Researcher: The target is chorismate mutase from Actinoplanes, possibly one domain of it: MSAETTTKMDQNTGAAEPLAAEEIRAIRERIDEIDQQIIDLWQERARLSQTVGKTRMASGGTRLVLSREREIVERFREALGPDGAQVALMILRAGRGPL

The starting antibody Fv is: VH: QVQLQESGPGLVKPSETLSLTCTVSGGSISSSNDEWTWIRQSPGKGLEWIGHIHGSRTKRYNPSLKSRLTISIDTSKTQFSLKLSSVTAADTAIYYCVRLNIAEDETIWGQGTMVTVSS VL: DIQMTQSPSSLSASVGDRVTITCQASQDILDWVNWYQQKPGKAPKLLIYDADSLETGVPSRFSGSGSGTDFTFTISSLQPEDIATYFCQHEVLVPWAFGGGTKVEIK

A model of the two together, with the target as the first chain:
Amino acid sequence: MSAETTTKMDQNTGAAEPLAAEEIRAIRERIDEIDQQIIDLWQERARLSQTVGKTRMASGGTRLVLSREREIVERFREALGPDGAQVALMILRAGRGPL
Amino acid sequence: QVQLQESGPGLVKPSETLSLTCTVSGGSISSSNDEWTWIRQSPGKGLEWIGHIHGSRTKRYNPSLKSRLTISIDTSKTQFSLKLSSVTAADTAIYYCVRLNIAEDETIWGQGTMVTVSS
Amino acid sequence: DIQMTQSPSSLSASVGDRVTITCQASQDILDWVNWYQQKPGKAPKLLIYDADSLETGVPSRFSGSGSGTDFTFTISSLQPEDIATYFCQHEVLVPWAFGGGTKVEIK
Repeated sequence: MSAETTTKMDQNTGAAEPLAAEEIRAIRERIDEIDQQIIDLWQERARLSQTVGKTRMASGGTRLVLSREREIVERFREALGPDGAQVALMILRAGRGPL
Repeated sequence: QVQLQESGPGLVKPSETLSLTCTVSGGSISSSNDEWTWIRQSPGKGLEWIGHIHGSRTKRYNPSLKSRLTISIDTSKTQFSLKLSSVTAADTAIYYCVRLNIAEDETIWGQGTMVTVSS
Repeated sequence: DIQMTQSPSSLSASVGDRVTITCQASQDILDWVNWYQQKPGKAPKLLIYDADSLETGVPSRFSGSGSGTDFTFTISSLQPEDIATYFCQHEVLVPWAFGGGTKVEIK
């Protein structure tokens, strides 16, 4: 007769049920990849926006640019909820050059 | 020159619908570079943004008024309008229509019209 | 929602005085602040946009500054015709919001 008195658990993840340790690790690796992609895209967007900002100063179209930036903020809020508006403002601040 | 004129009843009974029209002269109302806005000012209170409509399509409403509020454009009459249902004394205010032309960096206000909600 | 907290609510000053009004946003709004002047019985008039840019035809005694959450509006030398109520405003997110206003009077 087996003398086992405890239900076995996945020791690596602490999960009581069905995710294997390898599945949790794979998910974490994918998240790390996504985080790096977000960082790269943020930096690329900031560089492009700073280039547009320099051209905008020469052309004098201030209100048109601001209207587009306000629509970006609303788009992020609609897609990502209230925190999305904050994300958009941070992205737009990065695009304006040294803060 | 573009000019804005608010029109509508100055007195509205409680629970009825407030209906205002802004007539635009000296320009068109169909430009995608225009933002058409309603703002009100209560006696003794500050200015309150009601809502706006971009070009011919996108509408944004103040959440505090959204359930009672409709803003619309009539391009054939060169007008935009405000309807606010189920009014109370708290809706007594001067109502302004405002045009922002974002391509020319220009803001134009109407003169305002007083609306009193009273029996 | 983003609130604009404006101070003081009223002030009195002499002709020639420097007048300063402040506005604080409840979160970072970059430099997207407008300043309006409203004389009794009139619609508000835009004086300053983008925190520090003077609207066409506005006298140079009016100025603005700030970025982020803290903004300042200044009249360098108050004139009799500057008696009015002044408002800050943001247009960053719906709902747009105005400060509570500052009534400026001459002593």

Where is the site?

Modeller: It is a helical surface between target T62 and R96, mixing arginines and glutamates with leucines and valines. All structures and outcomes here are computed, not measured. Binder residues carry HC or LC for heavy or light chain, and unprefixed residues are the target's. Numbering is sequential along each chain.

Researcher: Take the best design so far as the template for each variant. What does HC R60S/I102R do?

Modeller: The starting Fv has no reliable placement, so its contacts are unknown. This pair is predicted to impair binding. The variant cannot be placed either, leaving no structural explanation.

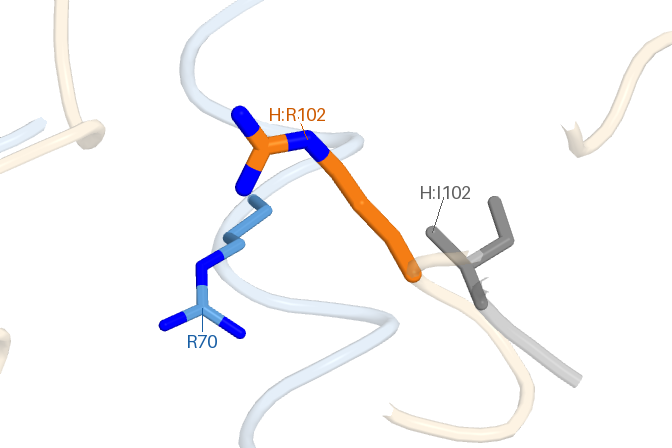
HC I102R near target R70, with the old binder overlaid on the new pose, the old side chain gray, the new orange and the target blue. Throughout, dashed lines are the polar contacts of just the one model drawn; only those that persist from model to model count as bonds in the text.

Researcher: And HC T107Q/LC D31Y?

Modeller: Again the original contacts are unknown. Binding is predicted to be impaired, and the pose remains too uncertain to say why.

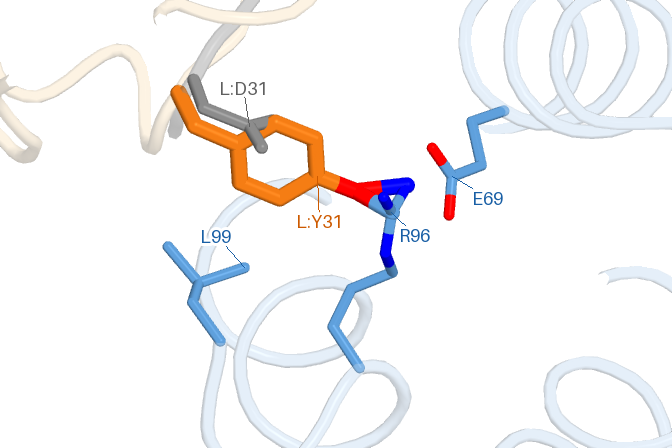
LC D31Y with target E69, R96 and L99.

Researcher: What about LC Y49Q/V92I?

Modeller: These sit in the framework and CDR-L3 respectively, with no assignable contacts beforehand. Together they are predicted to improve binding, and the variant becomes the template. A credible pose emerges, with LC Q49 against T62 and LC I92 against E69, R70 and V73. The larger isoleucine may fit the helix better, but either mutation could be responsible.

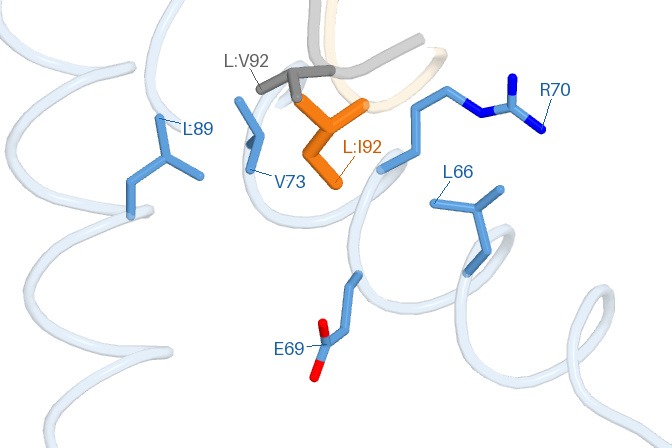
LC V92I with target L66, E69, R70, V73 and L89.

Researcher: How does HC L100K/A103G fare?

Modeller: In CDR-H3, HC L100 rests on R63 and HC A103 grazes G60. The mutations are predicted to impair binding severely, and the pose becomes unreliable. Lysine may repel R63, while glycine may loosen the loop.

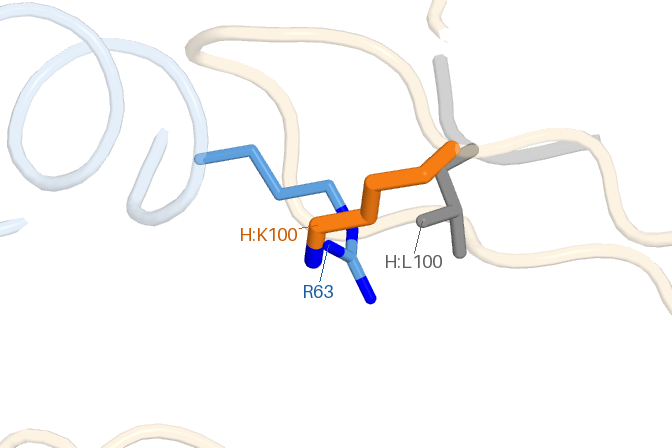
HC L100K near target R63, with the variant overlaid on the earlier pose.

Researcher: What happens with HC D105W and LC W32L/D52Y/V94R?

Modeller: HC D105 contacts G61 and T62 and hydrogen-bonds to the backbone of T62 and R63. LC W32 covers T62, V65, L66 and E69, hydrogen-bonding to E69. The LC V94 backbone bonds to E74, and LC D52 has no stable partner. The set is predicted to impair binding. The pose shifts: HC W105 and LC L32 meet R70, and LC R94 sits near the similarly charged R77. R70 trades its salt bridge with HC E35 for one with LC D50. Losing the broad indole and the aspartate's hydrogen bonds may let the Fv slide.

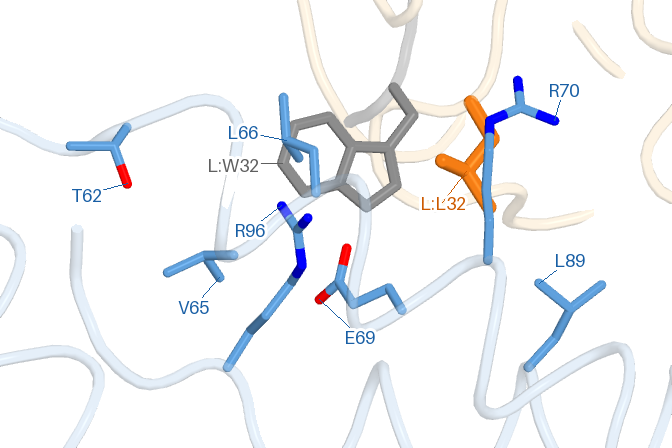
LC W32L with target T62, V65, L66, E69, R70, L89 and R96.

Researcher: And HC D105W/LC I92S?

Modeller: HC D105 holds the G61 to R63 stretch, and LC I92 lies on E69, R70 and V73. A large impairment of binding is predicted, with no dependable pose. Plausibly two supports go at once, since tryptophan cannot accept aspartate's hydrogen bonds and serine offers little nonpolar surface.

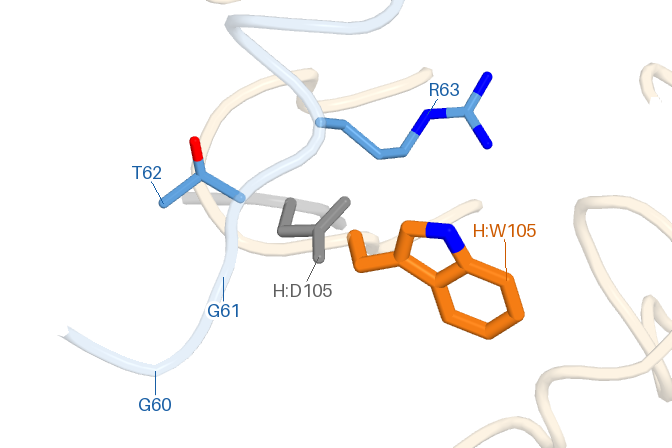
HC D105W with target G60, G61, T62 and R63.

Researcher: What does LC L30R/W32Y do?

Modeller: In CDR-L1, LC L30 nestles against L89, L92, R93 and R96, while LC W32 spans T62, V65, L66 and E69. The pair is predicted to impair binding, and the placement becomes uncertain. Arginine probably suits the positive surroundings poorly, and tyrosine may not reproduce the indole's fit.

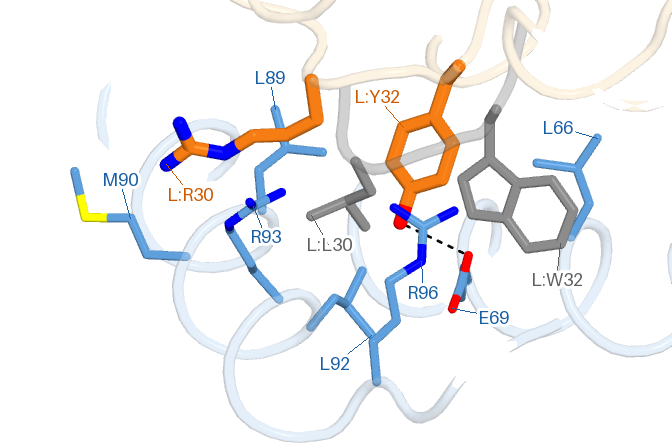
LC L30R/W32Y with target L66, E69, L89, L92, R93 and R96.

Researcher: How about HC I102M/LC S53W?

Modeller: HC I102 touches L64 and S67, and LC S53 makes no lasting contact. Predicted binding is essentially unchanged, so the template stays. Methionine also reaches R63, but HC L100 loses R63 and LC W96 loses R70, perhaps cancelling the gain. LC W53 finds no steady partner.

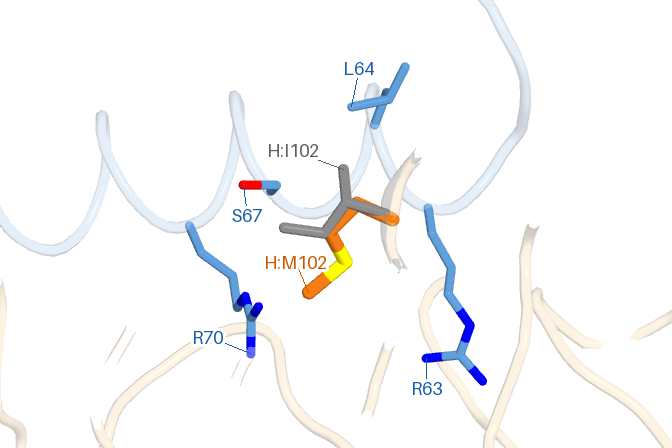
HC I102M with target R63, L64, S67 and R70.

Researcher: And LC D31E/V94N?

Modeller: LC D31 forms a salt bridge with R96, and the LC V94 backbone bonds to E74. This variant is predicted to improve binding and becomes the template. LC E31 keeps the bridge, while the LC N94 backbone bonds to both E74 and R77. Glutamate's reach or an adjusted CDR-L3 may help, though their effects are not separated.

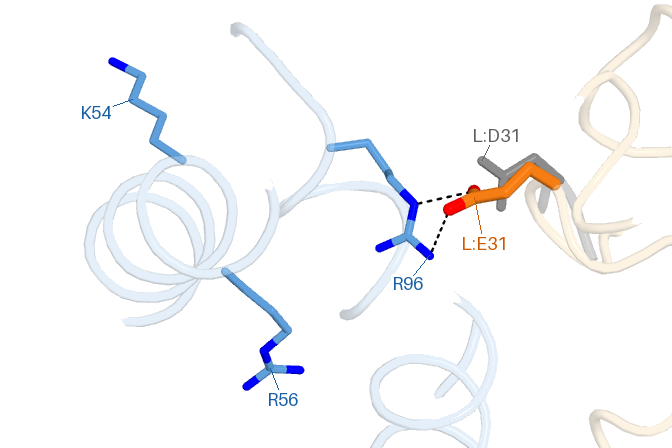
LC D31E with target K54, R56 and R96.

Researcher: What comes of HC E35L/LC L30I?

Modeller: HC E35, in CDR-H1, pairs with R70, and LC L30 lies against L89, L92, R93 and R96. The prediction is impaired binding. HC L35 only brushes R70, LC I30 misses L89, and LC W32 loses T62. New hydrogen bonds to R63 elsewhere apparently cannot repay the lost salt bridge and packing.

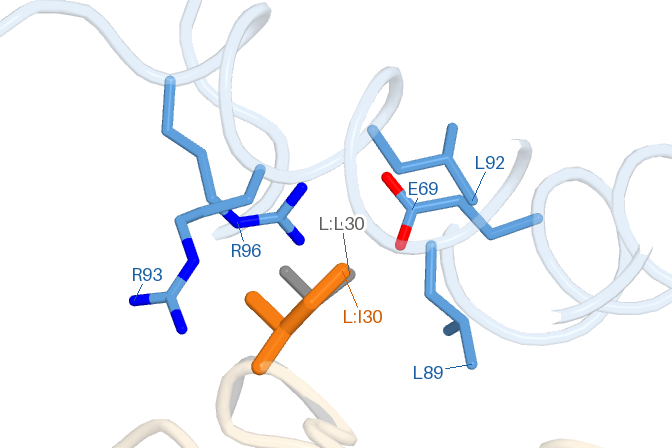
LC L30I with target E69, L89, L92, R93 and R96.

Researcher: What about HC L100V/N101Q?

Modeller: HC L100 leans on R63, which HC N101 scarcely reaches. Binding is predicted to stay about level, and neither mutation is kept. Both replacements behave like their predecessors, probably because the chemistry is similar, and HC D105 adds packing against R63.

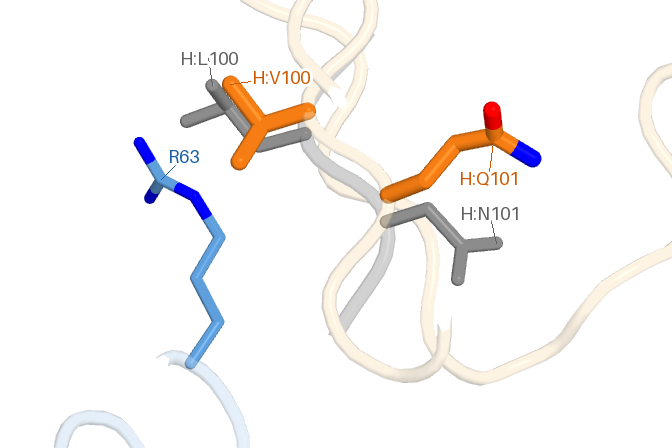
HC L100V/N101Q with target R63.

Researcher: And HC N101K/I102L/D105I with LC L93T?

Modeller: HC N101 grazes R63, HC I102 meets L64 and S67, and HC D105 holds G61 to R63. LC L93 covers V73, R77 and A85. The combination is predicted to impair binding. HC K101 stays marginal, HC L102 keeps only S67, HC I105 disengages, and LC T93 keeps only V73. Thinner packing and lost hydrogen bonds are the likely cost.

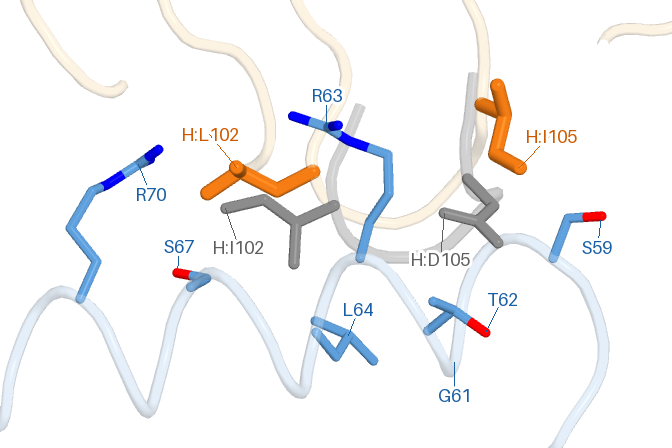
HC I102L/D105I with target G61, T62, R63, L64 and S67.

Researcher: How does HC H54F/S56G/L100E/I102F fare?

Modeller: HC H54 and HC S56, in CDR-H2, lack stable contacts. HC L100 touches R63, and HC I102 touches L64 and S67. These mutations are predicted to improve binding, and all enter the template. HC E100 and LC D50 now form salt bridges with R63. HC F102 lies across R63, L66 and S67, HC F54 reaches S67, and HC G56 remains unengaged. HC D105 leaves G61 and T62 to rest against R63. Surrounding that arginine with acids and an aromatic face probably helps, but no single mutation can be credited.

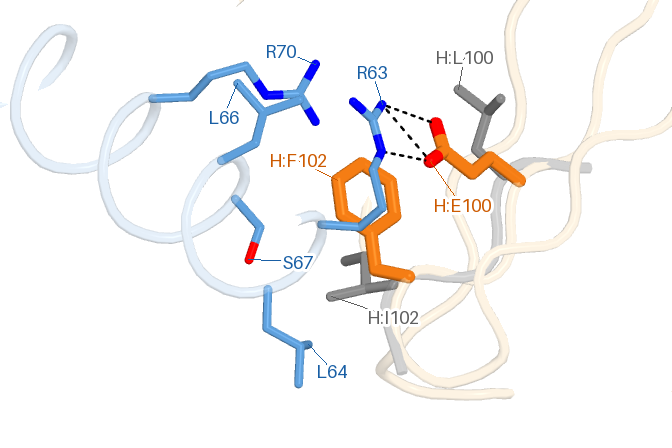
HC L100E/I102F with target R63, L64, L66, S67 and R70.

Researcher: What does HC R60Y/N101D do?

Modeller: HC R60 contacts E74 and forms a salt bridge with E78, while HC N101 has no steady partner. Little change in binding is predicted, so the template stands. Tyrosine keeps E74 without the bridge, and HC D101 stays unengaged, suggesting that the bridge is dispensable.

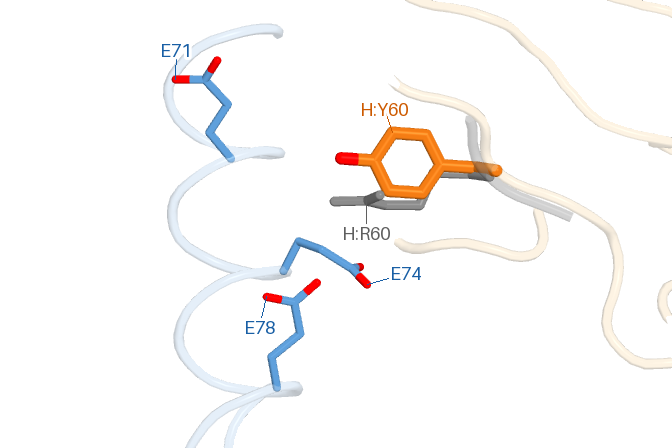
HC R60Y with target E71, E74 and E78.

Researcher: And HC D105V with LC Q49Y/E91V/N94F?

Modeller: HC D105 and LC Q49 flank R63. LC E91 pairs with its charge and touches L66, and the LC N94 backbone bonds to R77. This set is predicted to impair binding greatly. No trustworthy pose remains, possibly because R63 loses several polar neighbours together.

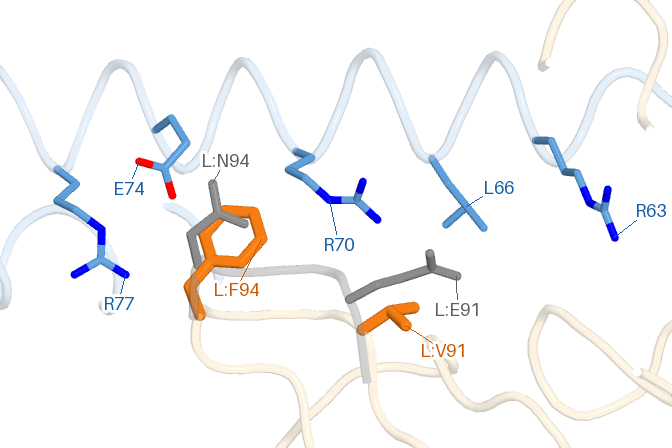
LC E91V/N94F with target R63, L66, R70, E74 and R77.

Researcher: What about HC R60Y/A103D?

Modeller: HC R60 engages E74 and E78, and HC A103 skims L64. Predicted binding is about the same, and the template is retained. Tyrosine again keeps only E74, HC D103 stays peripheral, and HC F102 loses L66. This too suggests that the E78 bridge adds little.

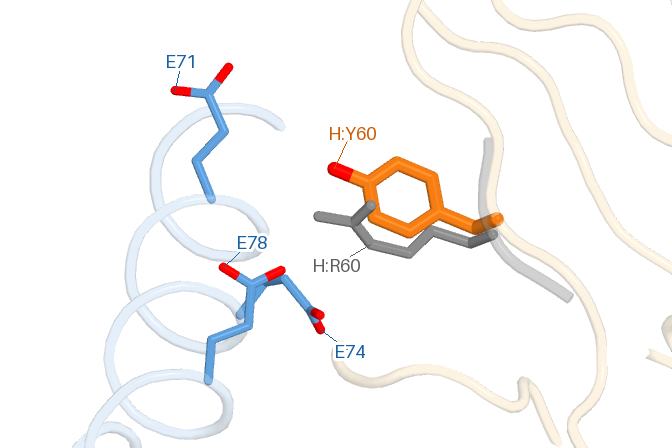
HC R60Y beside target E71, E74 and E78.

Researcher: How about LC D50N/E91L?

Modeller: Both acids form salt bridges with R63, with LC D50 also touching T62 and LC E91 touching L66. Replacing them is predicted to impair binding. Their packing survives, but both bridges vanish and HC F102 loses L66. R63 gains a bridge to LC E55 and hydrogen bonds to HC T107 and LC Q49, which seem insufficient substitutes.

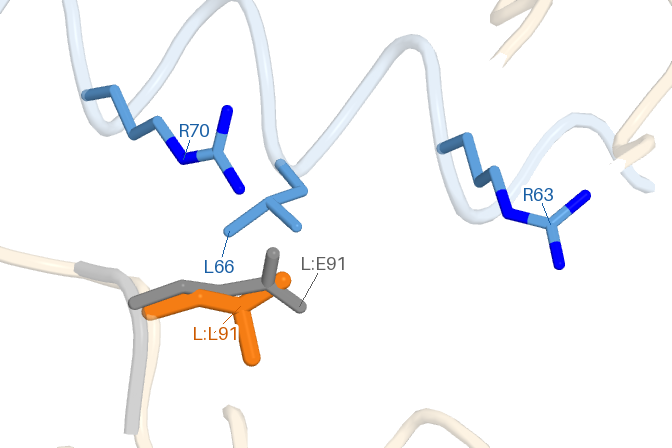
LC E91L with target R63, L66 and R70.

Researcher: Which design is best overall?

Modeller: The one carrying HC H54F/S56G/L100E/I102F and LC D31E/Y49Q/V92I/V94N. Together these are predicted to improve binding greatly over the start, with moderate confidence in the interface: VH: QVQLQESGPGLVKPSETLSLTCTVSGGSISSSNDEWTWIRQSPGKGLEWIGHIFGGRTKRYNPSLKSRLTISIDTSKTQFSLKLSSVTAADTAIYYCVRENFAEDETIWGQGTMVTVSS VL: DIQMTQSPSSLSASVGDRVTITCQASQDILEWVNWYQQKPGKAPKLLIQDADSLETGVPSRFSGSGSGTDFTFTISSLQPEDIATYFCQHEILNPWAFGGGTKVEIK

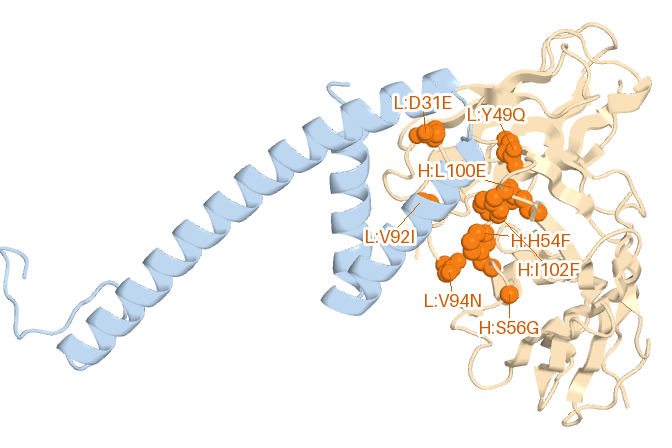
The final complex, with the target pale blue, the binder pale orange and the mutated side chains as orange spheres.

Researcher: What does this target want from a binder?

Modeller: The predictions favor acids facing its arginines: HC E100, LC D50 and LC E91 around R63, HC E35 at R70, LC D28 at R93 and LC E31 at R96. They favor aromatics along T62 to E69, supplied by LC W32, HC F102 and HC F54. Aliphatic side chains complete the surface, with LC I92 and LC L93 around V73 and LC L30 against L92. LC Q49 and HC D105 flank R63, and the LC N94 backbone holds R77, while HC R60 tolerates tyrosine.

Because the mutations come in groups, these preferences are inferences. The predictions argue against putting positive charges beside the target's arginines, removing the acids at R63 or R70, making HC D105 hydrophobic, or shrinking the light chain's packing residues.